Scientist: The target is a terminase small subunit, and the binder is a nanobody facing a helical patch on it.

The target sequence is: MEKPINDAVEYLYTHGRKYAEAKSHRVYLEEYRKSQKSMLMKAAMADGRAKTVAAAEIEAYSDPTYLELLKALETAVEREEGFRWGLISAQAKIEVWRSQEASNRTMDRAVM

The starting nanobody, numbered sequentially along its chain, is: QVQLQESGGGLVQAGGSLRLSCAASGGTSSLKSMAWFRQAPGKAREFAAGITWSGRLTDYEDSVKGRFTISRDNAKNTMYLQMNSLKPEDTAVYYCAASRRFLLALVPLEEEFDYWGKGTQVTVSS

Computed backbone of the complex, before any changes:
Amino acid sequence: MEKPINDAVEYLYTHGRKYAEAKSHRVYLEEYRKSQKSMLMKAAMADGRAKTVAAAEIEAYSDPTYLELLKALETAVEREEGFRWGLISAQAKIEVWRSQEASNRTMDRAVM
Amino acid sequence: QVQLQESGGGLVQAGGSLRLSCAASGGTSSLKSMAWFRQAPGKAREFAAGITWSGRLTDYEDSVKGRFTISRDNAKNTMYLQMNSLKPEDTAVYYCAASRRFLLALVPLEEEFDYWGKGTQVTVSS
Repeated sequence: MEKPINDAVEYLYTHGRKYAEAKSHRVYLEEYRKSQKSMLMKAAMADGRAKTVAAAEIEAYSDPTYLELLKALETAVEREEGFRWGLISAQAKIEVWRSQEASNRTMDRAVM
Repeated sequence: QVQLQESGGGLVQAGGSLRLSCAASGGTSSLKSMAWFRQAPGKAREFAAGITWSGRLTDYEDSVKGRFTISRDNAKNTMYLQMNSLKPEDTAVYYCAASRRFLLALVPLEEEFDYWGKGTQVTVSS
């Protein structure tokens, strides 16, 4: 009976850092995406593929490099959410167990 | 069934250069990213450089940035690591790794890489 709650507490202890790292990576990639878009826009204007800022933006959003970065961001979000929901699940197991223990003590006193 | 084979390691004087190669074979159509990791004696294995399978996006650990260049030859399914201005602290076993997921700006989560080579020794003498 106590093994599942011990496993949940151990999970929280060992995976908090992993969640923090995954979140940091995802936030970095979101900002890196903006930097890469800017660089692609500059390249499109320098290469003559775009003459206006609006045309350069279209070129950047359709560039295979930008699309690949979106796939990397997808992976980073999935990793972050995996750790986040793992921590939430572990906490929920602890709360269910604590609620059951409180109910058991009330029942024990009532029988006595 | 992906197989990764490293080559190009060896002994080199400080300030010198080496180029590592990693040839990928087998079911490589599933691969989305590759990386170089390294393990110095008595230390944990750490990320050095990463690249998407297409070669379009790269990333580097801070201590090698500016000295190491990762690249790919897509026709040969081969990844390279050009290592310049080598220092004694670059001495390590260098591992090629590959993933079926797009991984960029990766701080070392070895568990995200599905396939690993056997490693190649790089020794930088002073």

Colleague: Initially, its CDR2 loop gathers around target E68, while CDR3 reaches target residues including L29, A72 and R79. All the structures and binding outcomes here are computed rather than measured.

Scientist: Would R56Y/V107Q count as an affinity-maturing change?

Colleague: No, predicted affinity falls. Binder R56 lies against target P64 and T65 and forms a salt bridge with E68, while binder V107 only grazes target H25. Tyrosine gives up that charge pairing, which may matter, but the variant cannot be placed reliably enough to tell.

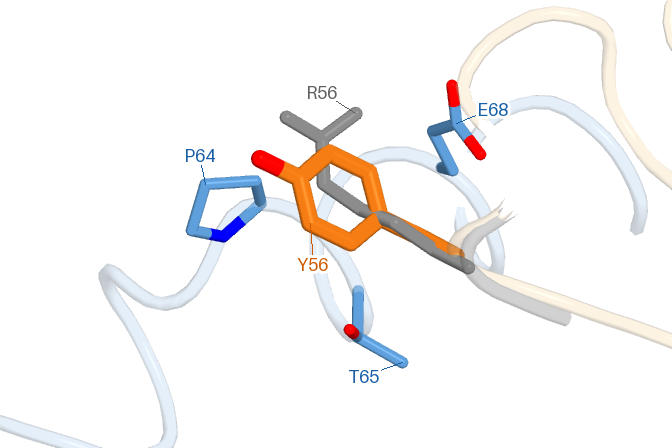
R56Y beside target P64, T65 and E68, with the old side chain gray, the new one orange and target residues blue. Here and below, any dashes link polar atoms that lie close in one sampled model; the description keeps to bonds found in a majority of the models.

Scientist: What's the binding verdict on F102Y/A105G?

Colleague: No real change is predicted, so the parent sequence stays. Y102 keeps phenylalanine's packing against target E68, K71 and A72 and its backbone hydrogen bond to T75. G105 adds a backbone bond to target H25, perhaps offset by packing lost at binder R101 and L104.

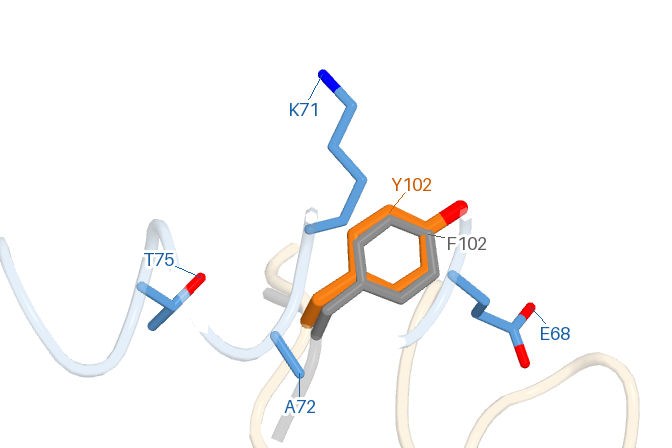
F102Y with target E68, K71, A72 and T75.

Scientist: Is L57N/L109W a gain, a loss or neutral?

Colleague: A predicted gain, and it becomes the parent sequence. Where leucine rested against target T65, E68 and L69, N57 hydrogen-bonds to E68 and the T65 backbone. L109 met only target R79, whereas W109 also covers E21, A22 and H25 and hydrogen-bonds to E21. Binder A105 gains a backbone bond to target H25, and binder E111 a salt bridge to target R79. The amide and the broad indole both seem suited to these polar surroundings, though their contributions cannot be separated.

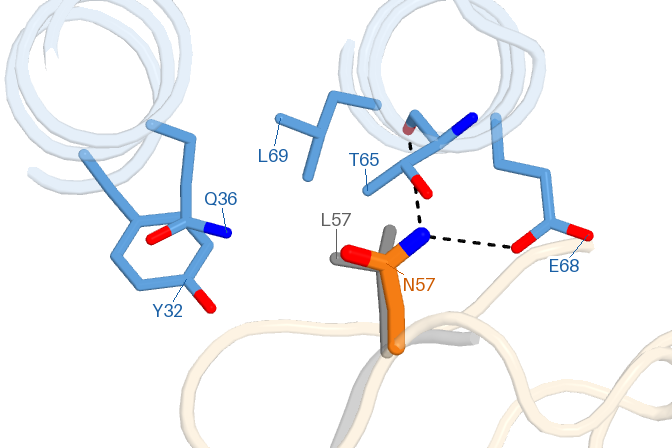
L57N with target Y32, Q36, T65, E68 and L69.

Scientist: Should I worry about R56Y/F102D, or not?

Colleague: Yes, binding is predicted to worsen greatly. The nanobody adopts a different pose, with Y56 against target T75 and D102 making no lasting contact. Removing a positive charge and swapping a ring for a carboxylate, both near acidic target E68, plausibly disfavors the old arrangement.

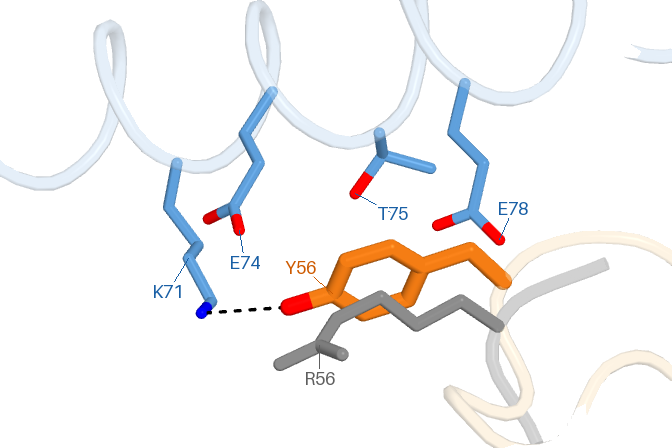
R56Y with target K71, E74, T75 and E78, the old binder laid onto the new pose.

Scientist: True or false: R56Y/W109P strengthens binding.

Colleague: False; modelled binding gets weaker. Y56 still touches target P64 and E68 but has no salt bridge, and P109 keeps none of tryptophan's steady contacts. Either loss could be responsible.

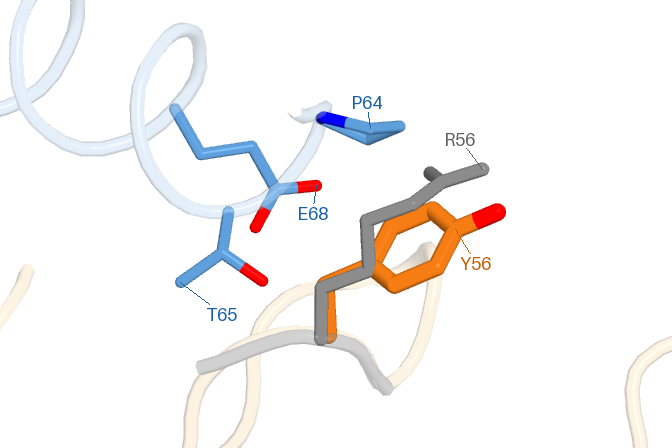
R56Y with target P64, T65 and E68.

Scientist: What's your best estimate for R101E/W109P?

Colleague: It weakens binding, by this prediction. E101 hydrogen-bonds to target T75 but loses arginine's salt bridge to E78. P109 only brushes target R79, and binder F102 and A105 lose their backbone bonds to the target. Both P109 variants fare worse, suggesting that the large ring matters.

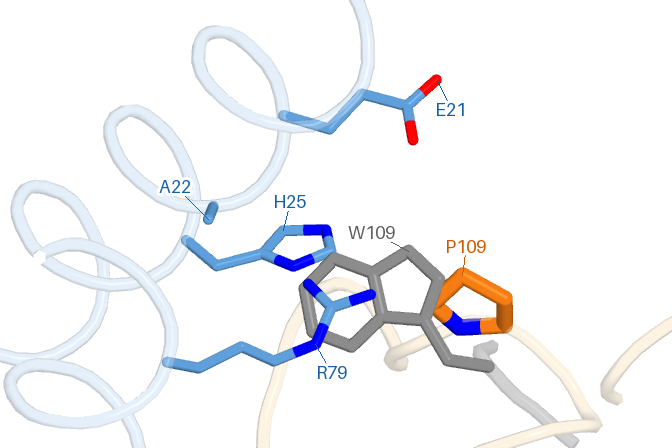
W109P with target E21, A22, H25 and R79.

Scientist: Does N57P/R101K mature affinity?

Colleague: No, predicted affinity erodes sharply, and no dependable pose emerges. K101 keeps the positive charge, so I suspect P57, which constrains the backbone and has no amide side chain to bond with target T65 and E68.

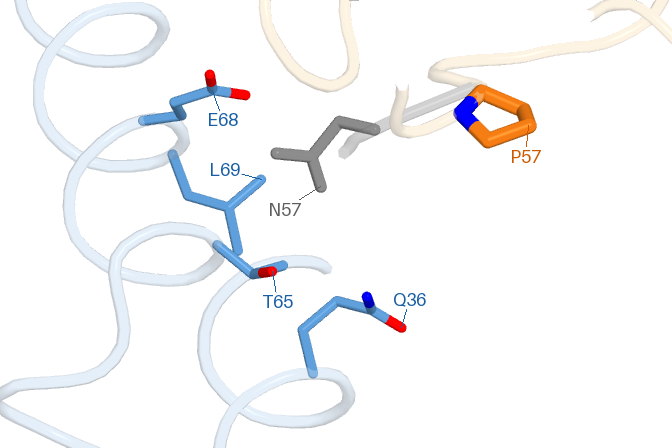
N57P with target Q36, T65, E68 and L69, the variant laid onto the earlier pose.

Scientist: What's the verdict on V107F/E112F?

Colleague: Unfavorable: weaker binding is expected. F107 lies against target H25 and R79, where valine made little contact. F112 still touches target R79 but loses glutamate's salt bridge. The added aromatic surface apparently does not make up for that charge pair.

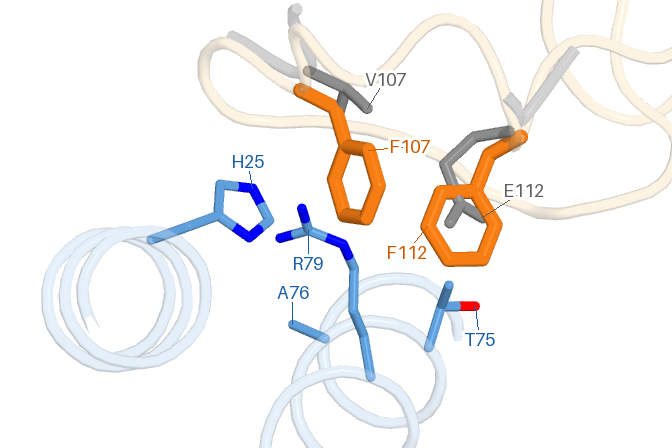
V107F/E112F with target H25, T75, A76 and R79.

Scientist: Label R101N/A105R as gain, loss or neutral.

Colleague: Neutral in the prediction, so neither replacement is kept. N101 stays against target T75 without the salt bridge to E78. R105 retains alanine's contacts with target H25 and Y28 and extends to L29 and Y32. The gains and losses may cancel.

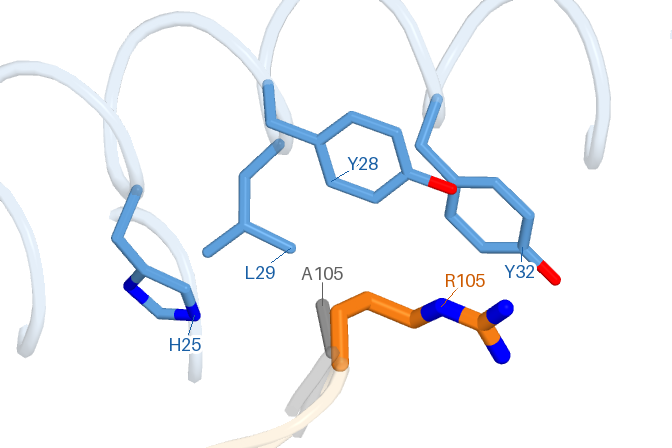
A105R with target H25, Y28, L29 and Y32.

Scientist: Is there any cause for concern with S54Y/T58V?

Colleague: Yes, computed binding is much worse, with no trustworthy pose. Binder S54 hydrogen-bonds to target E68, while binder T58 hardly reaches target Y32. Tyrosine carries its hydroxyl much farther out than serine and may not fit, though an effect of V58 on the loop is also possible.

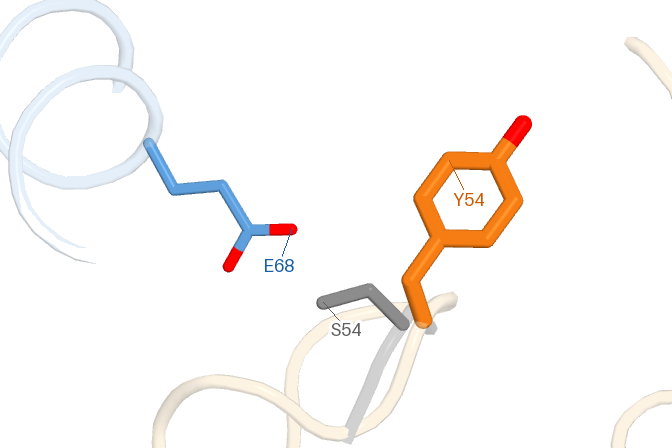
S54Y with target E68.

Scientist: True or false: T52K/W109Q strengthens binding.

Colleague: False; it is predicted to be far weaker. The variant replaces a hydroxyl bonded to target E68 and the ring spanning target E21, H25 and R79. Lysine might seem a natural partner for E68, but no reliable structure supports that pairing.

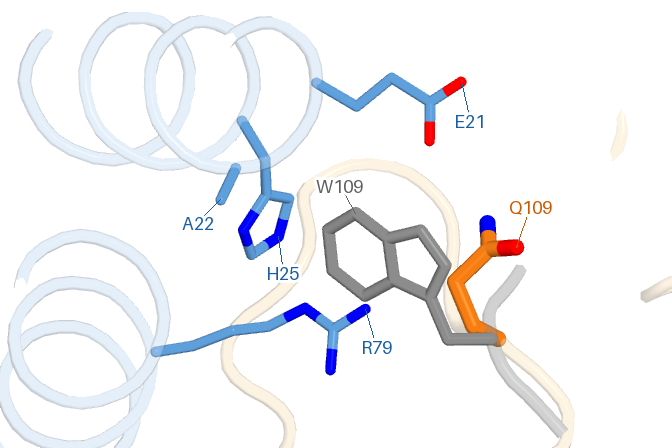
W109Q with target E21, A22, H25 and R79, the variant laid onto the earlier pose.

Scientist: Would you estimate that F102Y/F113Y strengthens, weakens or preserves binding?

Colleague: It strengthens predicted binding, and both replacements join the parent sequence. Y102 meets the same target residues as phenylalanine, and binder position 113 has no stable target contact before or after. The contacts therefore don't explain the gain. F102Y was part of a neutral variant earlier, but with another partner and parent, so neither replacement can be credited alone.

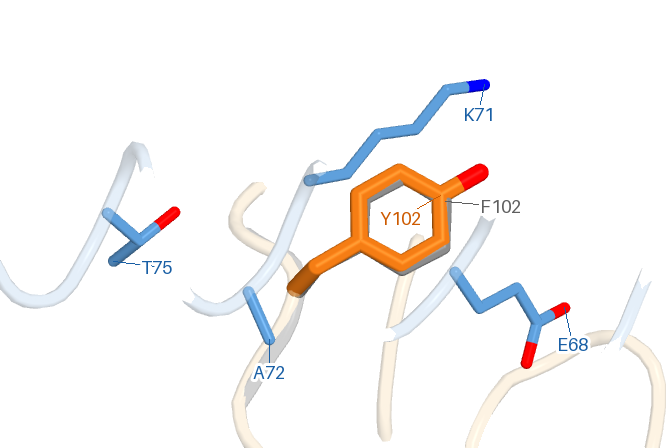
F102Y with target E68, K71, A72 and T75.

Scientist: Would N57Y/W109Y be affinity-maturing?

Colleague: No, modelled affinity drops steeply. Y57 packs broadly and hydrogen-bonds to target Q36 and the T65 backbone, but loses asparagine's bond to E68. Y109 holds target E21 and R79 but not H25, which also loses its bond from binder A105. Particular contacts seem to matter more than added bulk.

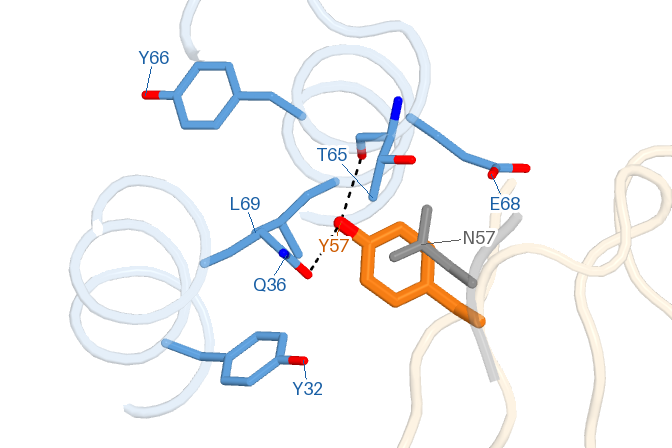
N57Y with target Y32, Q36, T65, E68 and L69.

Scientist: And the binding verdict on N57Q/L103F?

Colleague: Strongly unfavorable in the prediction, with no convincing placement. Glutamine keeps the amide, but its extra carbon may misalign the bonds to target T65 and E68. Binder L103 only skims target T75, yet a ring there could also disturb CDR3.

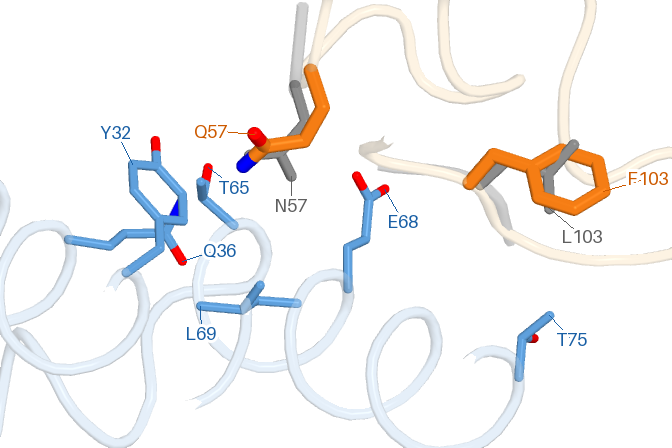
N57Q/L103F with target residues including T65, E68 and T75.

Scientist: Gain, loss or neutral for T52A/N57V?

Colleague: A large predicted loss. Both new side chains make only glancing contact, and neither can hydrogen-bond to target E68 as the old ones did. Binder W53 and S54 gain backbone bonds to that glutamate, apparently without compensating.

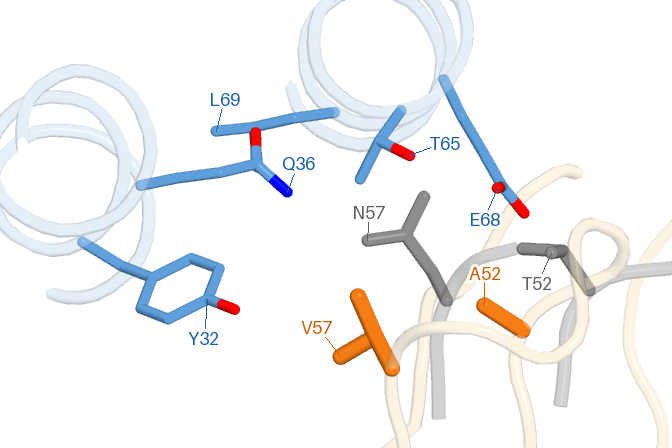
T52A/N57V with target Y32, Q36, T65, E68 and L69.

Scientist: Need I worry about T52W/R101Y?

Colleague: Yes, expected binding is far poorer. W52 lies across target E68, L69 and A72 without threonine's hydrogen bond, and binder position 101 moves from target T75 to R79. The pose shifts, and binder R56 and N57 lose contacts with target T65, as though the bulky ring displaces CDR2.

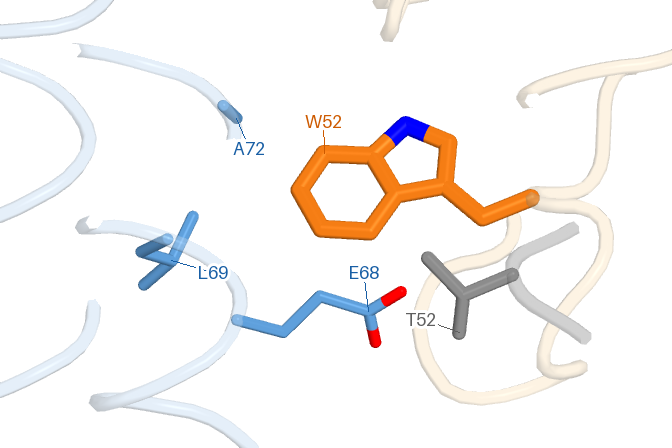
T52W with target E68, L69 and A72.

Scientist: True or false: S54P/L106S strengthens binding.

Colleague: False; computed binding gets much weaker, and the pose shifts. P54 has no hydroxyl for target E68, and binder T52 stops packing there too. S106 loses only a faint touch on target H25, so the proline seems the likelier cause.

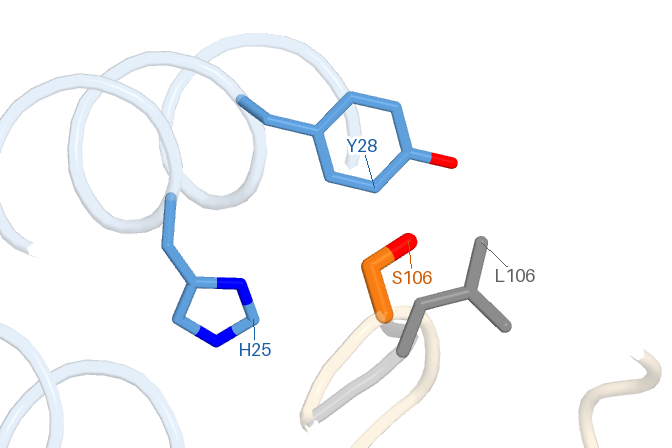
L106S with target H25 and Y28.

Scientist: Which design comes out best?

Colleague: The one carrying L57N/F102Y/L109W/F113Y. It is predicted to bind far better than the start, with moderate confidence in its interface.

Its sequence is: QVQLQESGGGLVQAGGSLRLSCAASGGTSSLKSMAWFRQAPGKAREFAAGITWSGRNTDYEDSVKGRFTISRDNAKNTMYLQMNSLKPEDTAVYYCAASRRYLLALVPWEEEYDYWGKGTQVTVSS

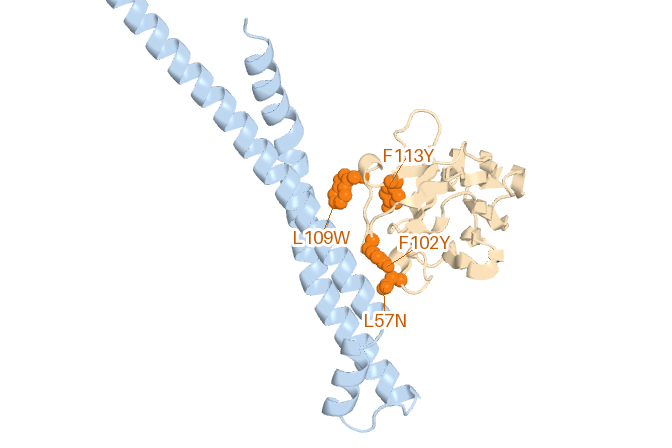
The final complex, with the target pale blue, the binder pale orange and side chains that differ from the start as orange spheres.

Scientist: So what does this target want from a binder?

Colleague: The predictions favor compact hydrogen-bonding side chains around target E68, supplied by binder T52, S54 and N57, with R56 packed alongside. In CDR3, they favor an aromatic ring at 102 against target K71 and A72, tryptophan at 109 across target E21, H25 and R79, and acidic residues at 111 and 112 paired with target R79. Binder L104 and A105 add packing and backbone bonds to target H25, and binder positions 101 and 105 appear to tolerate some variety.

Because the replacements come in pairs, these preferences are inferences. The predictions argue against enlarging the side chains at binder 52, 54 and 57 or removing their polar groups, against proline at 54, 57 or 109, and against trading a salt bridge for aromatic bulk.